# Side-chain swaps in a nanobody against bacterial acylphosphatase

A tryptophan in a loop near the C-terminus is the most distinctive residue of this site on bacterial acylphosphatase. Beside it lie a helix bearing arginines, a leucine and an aspartate, and a loop containing a glycine. The binder is a nanobody (VHH), numbered sequentially along its chain. Every structure and binding outcome described here is predicted rather than measured.

Target sequence: MKERWRFLIEGSVQGVGFRNSCRRRALDLGLCGWVRNLKDGVVEIQAEGDELALNELRLWCERGPSAATVKRVLLSKIPVTGNDWFDVRT

Starting nanobody: QVQLVESGGGLVQAGGSLRLSCAASRRGLRVIVAAWFRQAPGKEREFVAKILARNDATTYGDSVKGRFTISRDNAEYLVYLQMDSLKPEDTAVYYCAAFARDLLRPGSPYRDYWGQGTQVTVSS

Modelled complex:
Amino acid sequence: MKERWRFLIEGSVQGVGFRNSCRRRALDLGLCGWVRNLKDGVVEIQAEGDELALNELRLWCERGPSAATVKRVLLSKIPVTGNDWFDVRT
Amino acid sequence: QVQLVESGGGLVQAGGSLRLSCAASRRGLRVIVAAWFRQAPGKEREFVAKILARNDATTYGDSVKGRFTISRDNAEYLVYLQMDSLKPEDTAVYYCAAFARDLLRPGSPYRDYWGQGTQVTVSS
Repeated sequence: MKERWRFLIEGSVQGVGFRNSCRRRALDLGLCGWVRNLKDGVVEIQAEGDELALNELRLWCERGPSAATVKRVLLSKIPVTGNDWFDVRT
Repeated sequence: QVQLVESGGGLVQAGGSLRLSCAASRRGLRVIVAAWFRQAPGKEREFVAKILARNDATTYGDSVKGRFTISRDNAEYLVYLQMDSLKPEDTAVYYCAAFARDLLRPGSPYRDYWGQGTQVTVSS
């Protein structure tokens, strides 16, 4: 069953390869969606796919890439949109 | 640089079939996911199908479910698209895409590879 989750990643998470690493992990898990930097230093992810894969992405987001310091992951469920690839968005 | 090359496009009558193939210009590409997209004139690119390298799990766009089949061959071709019961609405340029890493270039990152596209035209 397909779900879409919105993640807000707080911490020292921009400029550390977070977006590219997230995209690689998401595509390996078969997820679609996108990742982007927000103005306030937050990284926003919207990922769509199966719940087990979404949970694996969530667990990865708690650590991030080695250069990141993840302080908090805020998660909400949102309606599916039918994205079919995973992109880095500006 | 590795390039993806599509083949098998052409002109076919409605109700007919075509099989598209996508090959990398050389070996050494470690693929995470491969996909087919299509674009008709004046329209946005549309997802057609994808297949995960890890477990061969497939996903199809709603407009092609039950008519198209994506598959992989680890030998010569990266990915195939079998298109059956073709309709004029399937007329488009079809693009092969892969998220992959070039293992023969040290330090290369994972990135997207796109083919140049192959024209499929379905006449009524």

In the starting model, the nanobody's Val33, Ala35, Phe37 and Phe99 gather around the target's Trp85. Ile32, Arg54, Phe99, Tyr110 and Asp112 engage the target helix between Arg23 and Asp28, while Lys50 and Leu52 meet the target's Gly30. All swaps are in the nanobody, and each candidate is built on and compared with the best design so far, called the reference.

## 1. Phe99→Tyr

Phe99→Tyr, in CDR3, is predicted to strengthen binding. Phenylalanine lies against the target's Arg23, Arg24, Leu27 and Trp85; tyrosine keeps the helix contacts but loses the one with Trp85. A ring with a polar tip may suit the flanking arginines better, although no new hydrogen bond from it confirms this. Tyr99 is carried forward.

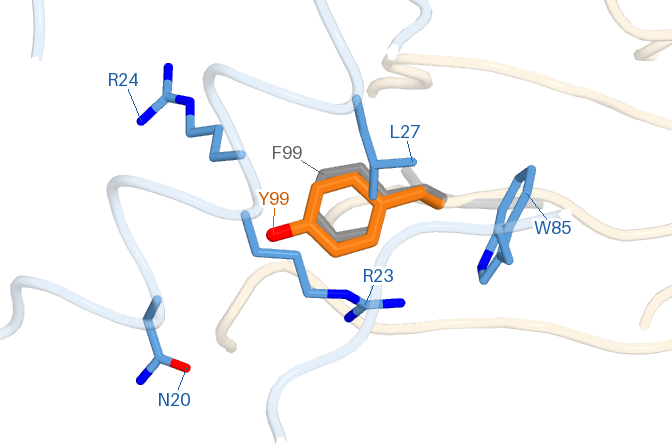
Phe99→Tyr beside target Arg23, Arg24, Leu27 and Trp85, with the old side chain gray, the new one orange and target residues blue. Throughout, dashed lines are the polar contacts of just the one model drawn; the discussion ignores those that don't recur across predictions.

## 2. Tyr99→Glu

With Tyr99→Glu, the modelled interface deteriorates sharply. The ring's packing against target Arg23, Arg24 and Leu27 gives way to a complex that cannot be placed reliably. A carboxylate might seem a natural partner for arginines, but it probably cannot replace a broad face covering the leucine and the arginine stems.

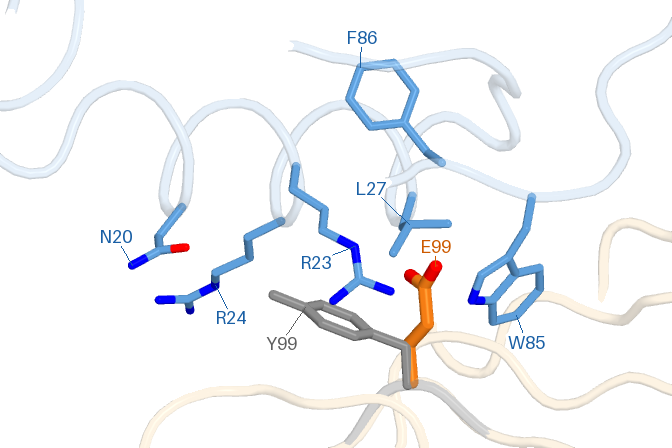
Tyr99→Glu laid onto the earlier design's pose, near target Arg23, Arg24, Leu27 and Trp85.

## 3. Arg111→Lys

Predicted binding is essentially unchanged by Arg111→Lys. Neither side chain makes a lasting target contact from this CDR3 position, and the positive charge is conserved. The reference keeps arginine.

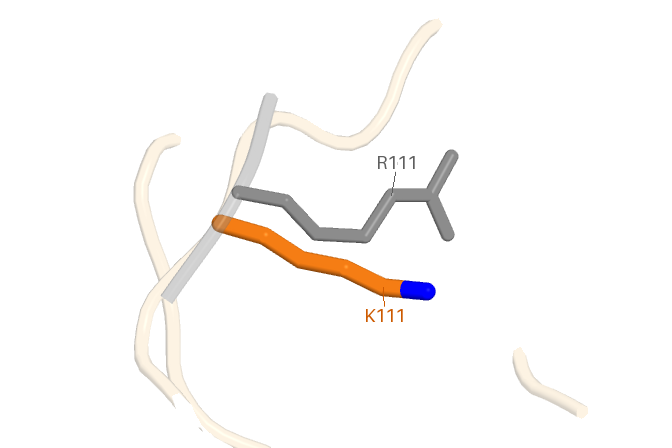
Arg111→Lys, with no target residue close enough to be drawn.

## 4. Asp112→Glu

Asp112→Glu, also in CDR3, is predicted to destabilize the complex severely. Aspartate forms a salt bridge with target Arg23 and both touches and hydrogen-bonds to Trp85, despite the like charge of nearby Asp87. Glutamate yields no dependable pose. Its extra methylene may push the carboxylate past its partners or toward Asp87.

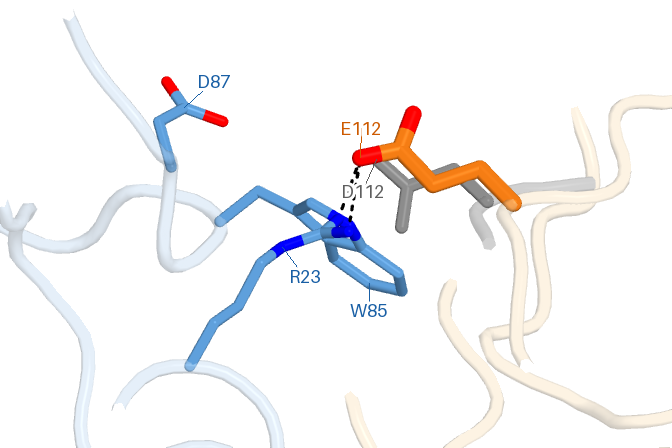
Asp112→Glu among target Arg23, Trp85 and Asp87.

## 5. Thr59→His

The modelled interface improves with Thr59→His, in CDR2. Threonine has no consistent target contact, whereas histidine just grazes the target's Gly30. The larger ring may help close the edge of the interface, but so light a touch hardly explains the gain. His59 joins Tyr99 in the reference.

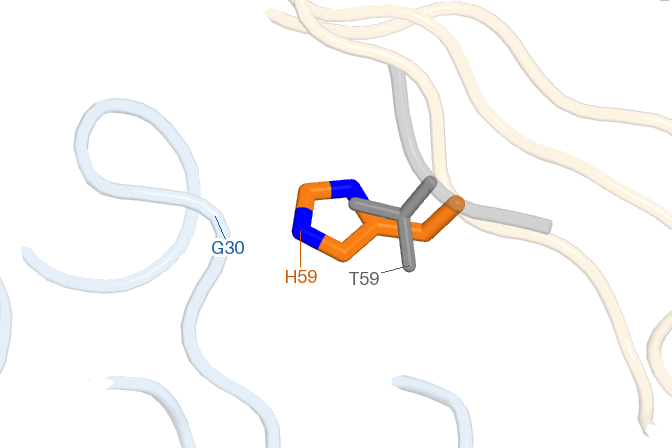
Thr59→His near target Gly30.

## 6. Ile32→Ser

Ile32→Ser, in CDR1, is predicted to weaken binding greatly. Isoleucine rests on target Leu27 and Asp28; serine gives up that packing and hydrogen-bonds to Asp28 instead. A polar bond that competes with water seems poor compensation for the lost nonpolar cover.

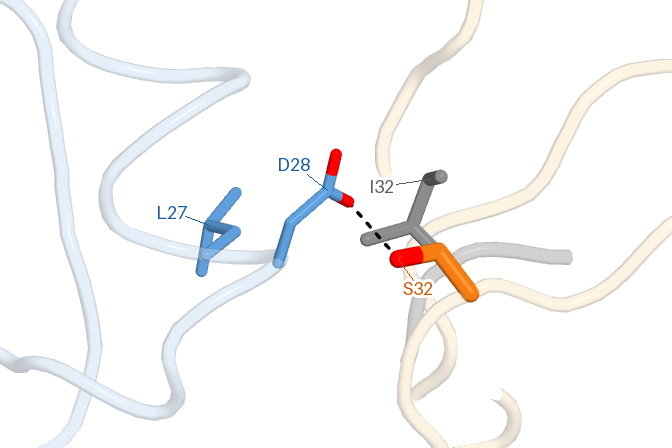
Ile32→Ser beside target Leu27 and Asp28.

## 7. Ile32→Phe/Val33→Met

Predicted binding is much reduced by Ile32→Phe/Val33→Met. In the reference, these CDR1 neighbors both touch target Leu27, with Ile32 also reaching Asp28 and Val33 reaching Trp85. The candidate has no trustworthy docked arrangement. Both replacements are hydrophobic but larger, so crowding is plausible, though either could be responsible.

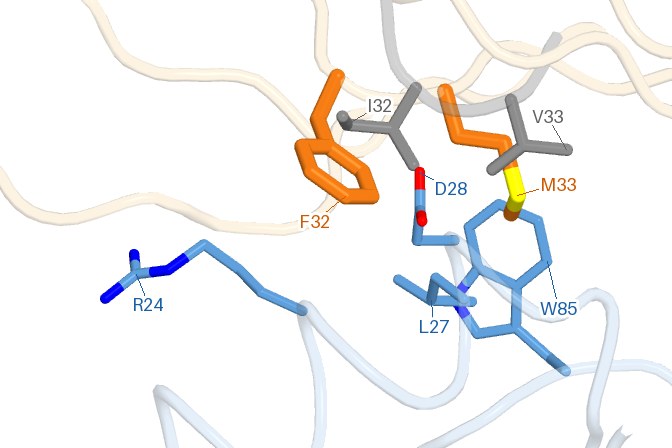
Ile32→Phe/Val33→Met near target Arg24, Leu27, Asp28 and Trp85.

## 8. Ile32→Thr/Tyr110→Phe

Ile32→Thr/Tyr110→Phe is predicted to destabilize the complex substantially. Threonine retains isoleucine's contact with target Asp28 but loses Leu27, while in CDR3 phenylalanine lies on target Arg24 as tyrosine does. Uncovering Leu27 echoes the serine swap, but this candidate cannot separate that from the loss of the tyrosine hydroxyl.

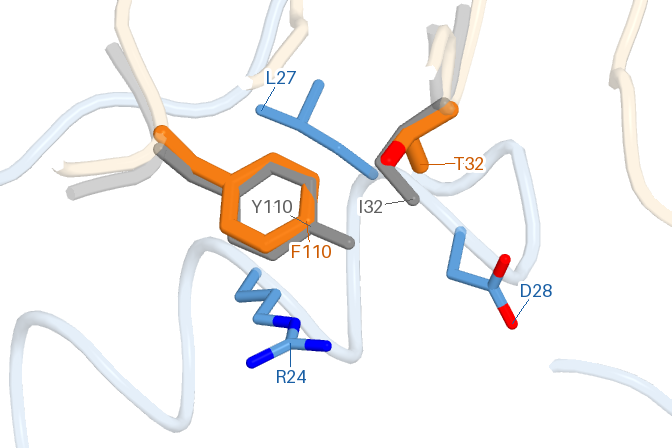
Ile32→Thr/Tyr110→Phe beside target Arg24, Leu27 and Asp28.

## 9. Lys50→Leu

With Lys50→Leu, in CDR2, predicted binding is heavily reduced. Lysine donates a hydrogen bond to the backbone of target Gly30, and with leucine the binding mode becomes uncertain. Leucine is shorter and has no side-chain donor, so it presumably leaves that carbonyl without a partner.

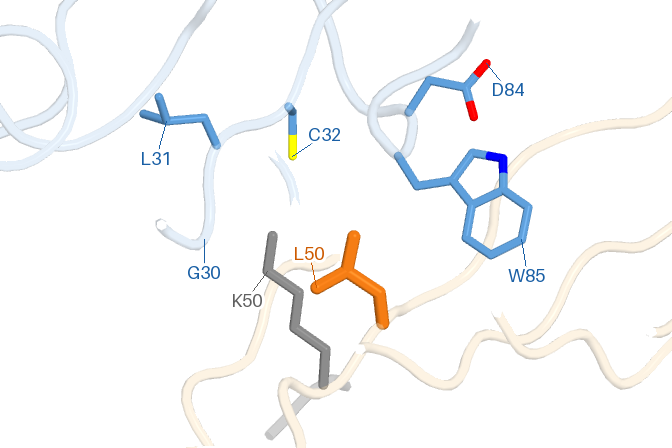
Lys50→Leu near target Gly30, Leu31, Cys32, Asp84 and Trp85.

## 10. Asp112→Glu

Asp112→Glu, now made with His59 present, is again predicted to weaken binding greatly. In this reference, the aspartate's steady contact is its salt bridge to target Arg23, and glutamate once more leaves the pose unresolved. The repetition suggests that side-chain length matters even when charge is conserved.

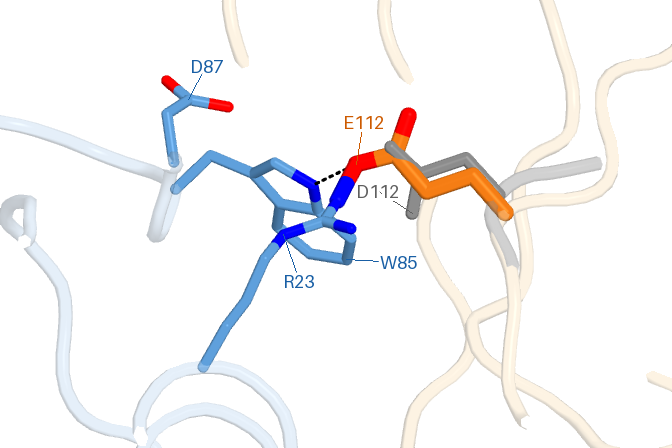
Asp112→Glu beside target Arg23, Trp85 and Asp87.

## 11. Lys50→Met/Tyr99→Gln

The modelled interface deteriorates severely under Lys50→Met/Tyr99→Gln. Methionine lacks the amine that bonds to the target's Gly30 backbone, and glutamine lacks the ring that covers Arg23, Arg24 and Leu27. No reliable complex emerges. Both positions are sensitive to other single swaps, so the loss cannot be assigned to one.

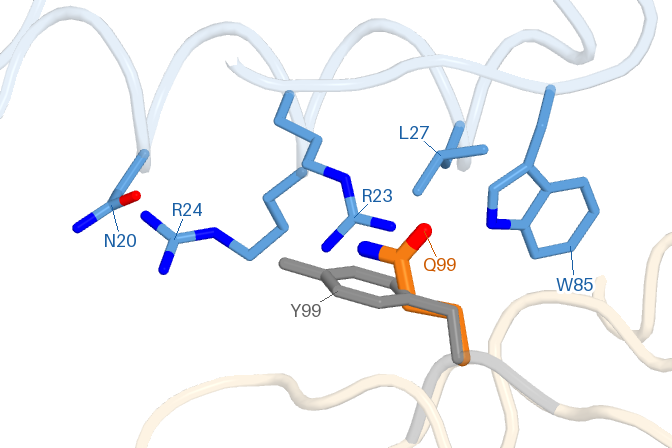
Tyr99→Gln laid onto the earlier design's pose, near target Arg23, Arg24, Leu27 and Trp85.

## 12. Leu52→Pro

Leu52→Pro, in CDR2, is predicted to destabilize the complex markedly. Leucine sits against target Gly30, whose lack of a side chain allows a close approach; the proline candidate settles into no clear pose. Proline has less reach and constrains the backbone, which may also disturb neighboring Lys50 and Arg54.

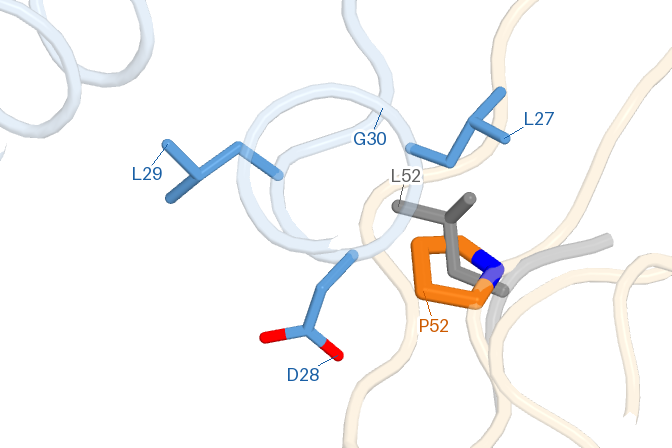
Leu52→Pro beside target Leu27, Asp28, Leu29 and Gly30.

## 13. Leu29→Phe/His59→Thr

Leu29→Phe/His59→Thr leaves predicted binding greatly reduced. The nanobody's position 29, in CDR1, has no persistent target contact with either side chain, and restoring Thr59 removes the faint touch on target Gly30. The reversal undoes an earlier gain, and phenylalanine might reshape CDR1, but the contacts do not account for so large a drop.

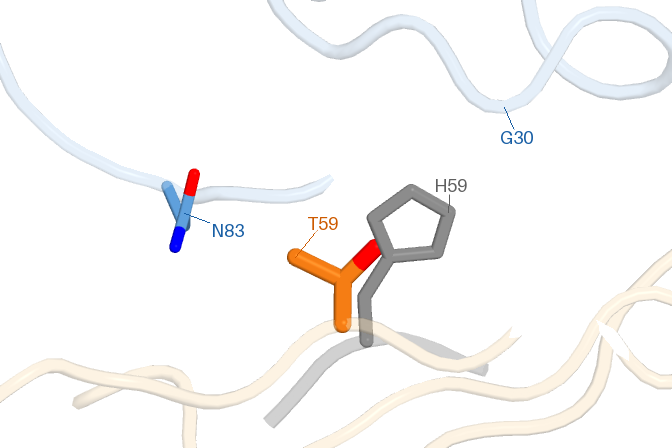
His59→Thr near target Gly30 and Asn83.

## 14. Tyr99→Asn

Tyr99→Asn is predicted to weaken binding drastically. Without the ring on target Arg23, Arg24 and Leu27, the nanobody finds no convincing placement. Since a neutral amide fares poorly just as glutamate does, missing aromatic surface is a likelier common cause than charge.

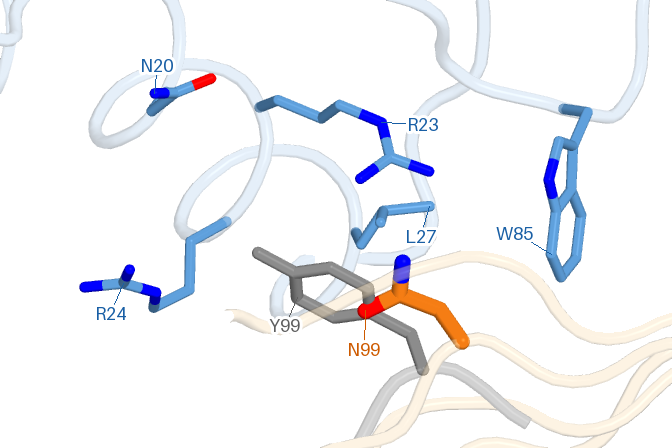
Tyr99→Asn among target Asn20, Arg23, Arg24, Leu27 and Trp85.

## 15. Ala35→Leu/Tyr99→Ser

With Ala35→Leu/Tyr99→Ser, the modelled interface deteriorates steeply. Ala35, in CDR1, normally touches target Trp85 while Tyr99 covers Arg23, Arg24 and Leu27; the candidate's pose is indeterminate. Leucine may crowd the tryptophan, but losing the ring could be enough by itself.

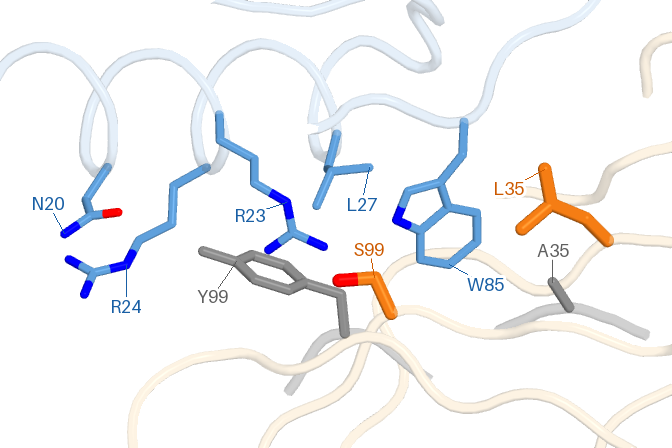
Ala35→Leu/Tyr99→Ser near target Arg23, Arg24, Leu27 and Trp85.

## 16. Tyr110→Asn

Predicted binding is sharply reduced by Tyr110→Asn. Tyrosine lies against target Arg24, whereas asparagine gives no well-defined complex. Aromatic rings can support an arginine through both packing and cation–π attraction, which a short amide is unlikely to reproduce.

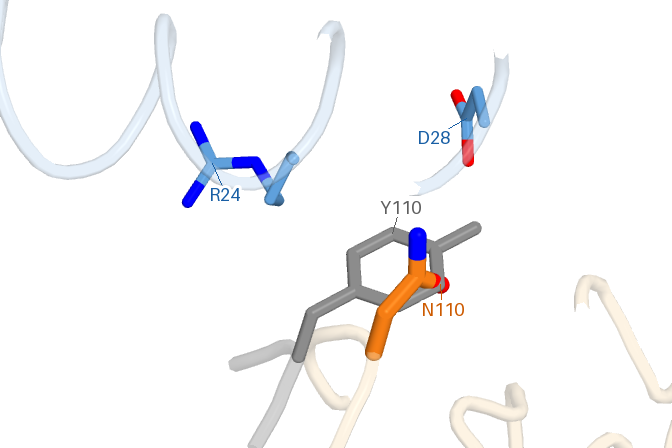
Tyr110→Asn near target Arg24 and Asp28.

## 17. Tyr110→Phe

Tyr110→Phe alone is predicted to weaken binding, though less severely. The ring stays on target Arg24, and the nanobody's Lys50 gains packing against Gly30. The contacts leave the loss unexplained, but tyrosine's hydroxyl may make its ring a better partner for arginine. The larger drop in candidate 8 suggests that Ile32→Thr carries a cost of its own.

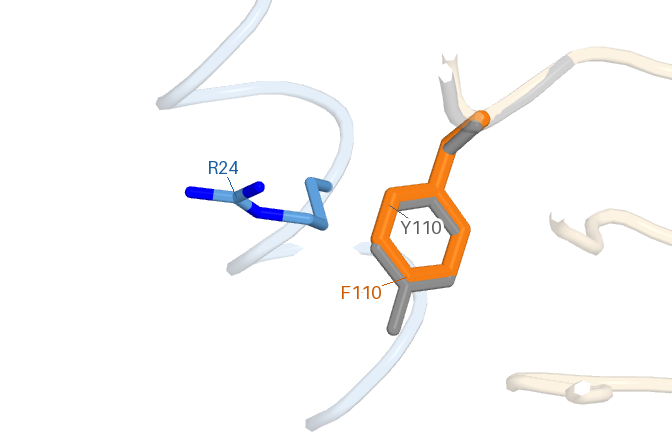
Tyr110→Phe beside target Arg24.

## 18. Leu52→Phe/Tyr110→Pro

Leu52→Phe/Tyr110→Pro is predicted to destabilize the complex greatly. The reference's contacts from Leu52 to target Gly30 and from Tyr110 to Arg24 give way to an uncertain pose. Proline removes the aromatic face and may bend CDR3, so this candidate says little about whether position 52 accepts phenylalanine.

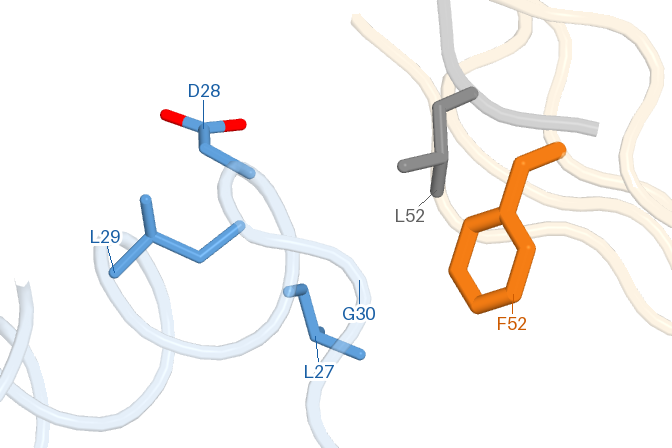
Leu52→Phe beside target Leu27, Asp28, Leu29 and Gly30.

## 19. Pro109→Glu/Tyr110→Trp

With Pro109→Glu/Tyr110→Trp, predicted binding is improved. Tryptophan takes over tyrosine's place on target Arg24, and the nanobody's Ile32 now reaches that arginine too. Position 109 makes no regular target contact before or after. The broad, electron-rich indole may suit arginine better, or removing proline may relax CDR3; neither swap is isolated. Both are carried forward.

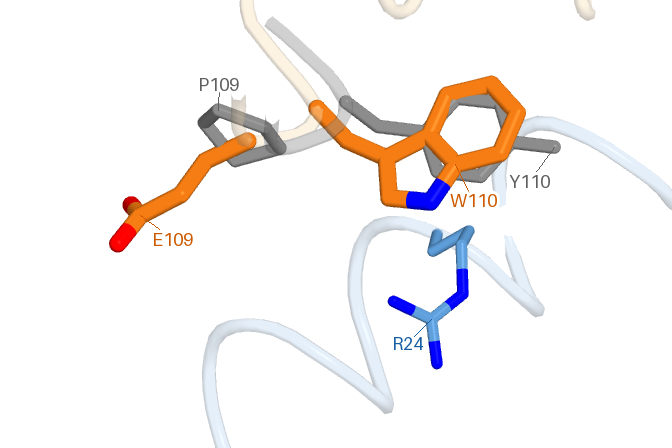
Pro109→Glu/Tyr110→Trp beside target Arg24.

## What the predictions favor

The best design combines Thr59→His/Phe99→Tyr/Pro109→Glu/Tyr110→Trp. It is predicted to bind far more strongly than the starting nanobody, with moderate confidence in the modelled interface.

Final nanobody: QVQLVESGGGLVQAGGSLRLSCAASRRGLRVIVAAWFRQAPGKEREFVAKILARNDATHYGDSVKGRFTISRDNAEYLVYLQMDSLKPEDTAVYYCAAYARDLLRPGSEWRDYWGQGTQVTVSS

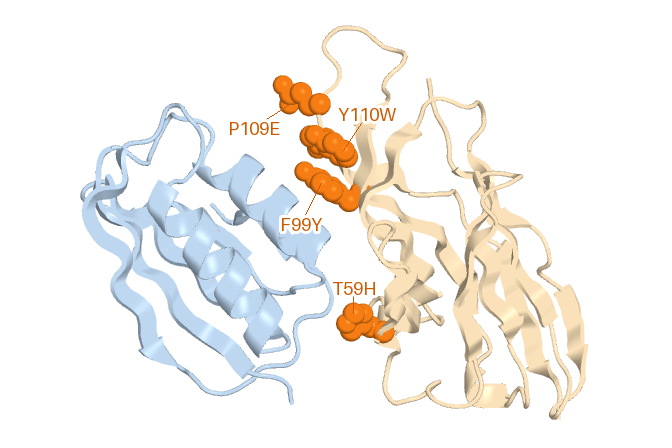
The final complex, with the target pale blue, the nanobody pale orange and side chains that differ from the start as orange spheres.

Along the target helix, the predictions favor aromatic and aliphatic cover: tyrosine at nanobody position 99 across Arg23, Arg24 and Leu27, isoleucine at 32 on Arg24, Leu27 and Asp28, and a ring at 110 on Arg24. At 110, tyrosine outperforms phenylalanine, and tryptophan does best, though only tested alongside Glu109.

The polar contacts appear to need precise reach. The models favor a short aspartate at 112 for target Arg23 and Trp85, and lysine at 50 for the Gly30 backbone, with Leu52 against that glycine and histidine at 59 nearby. The nanobody's Val33, Ala35 and Phe37 cradle target Trp85, its Arg54 pairs with Asp28, and its Phe47 touches Asp84, although none of these is tested singly.

The predictions argue against smaller polar side chains at 32, 99 or 110, glutamate at 112, loss of the donor at 50, and proline at 52. Added bulk at 32, 33 or 35 is also suspect, but that evidence comes only from paired swaps.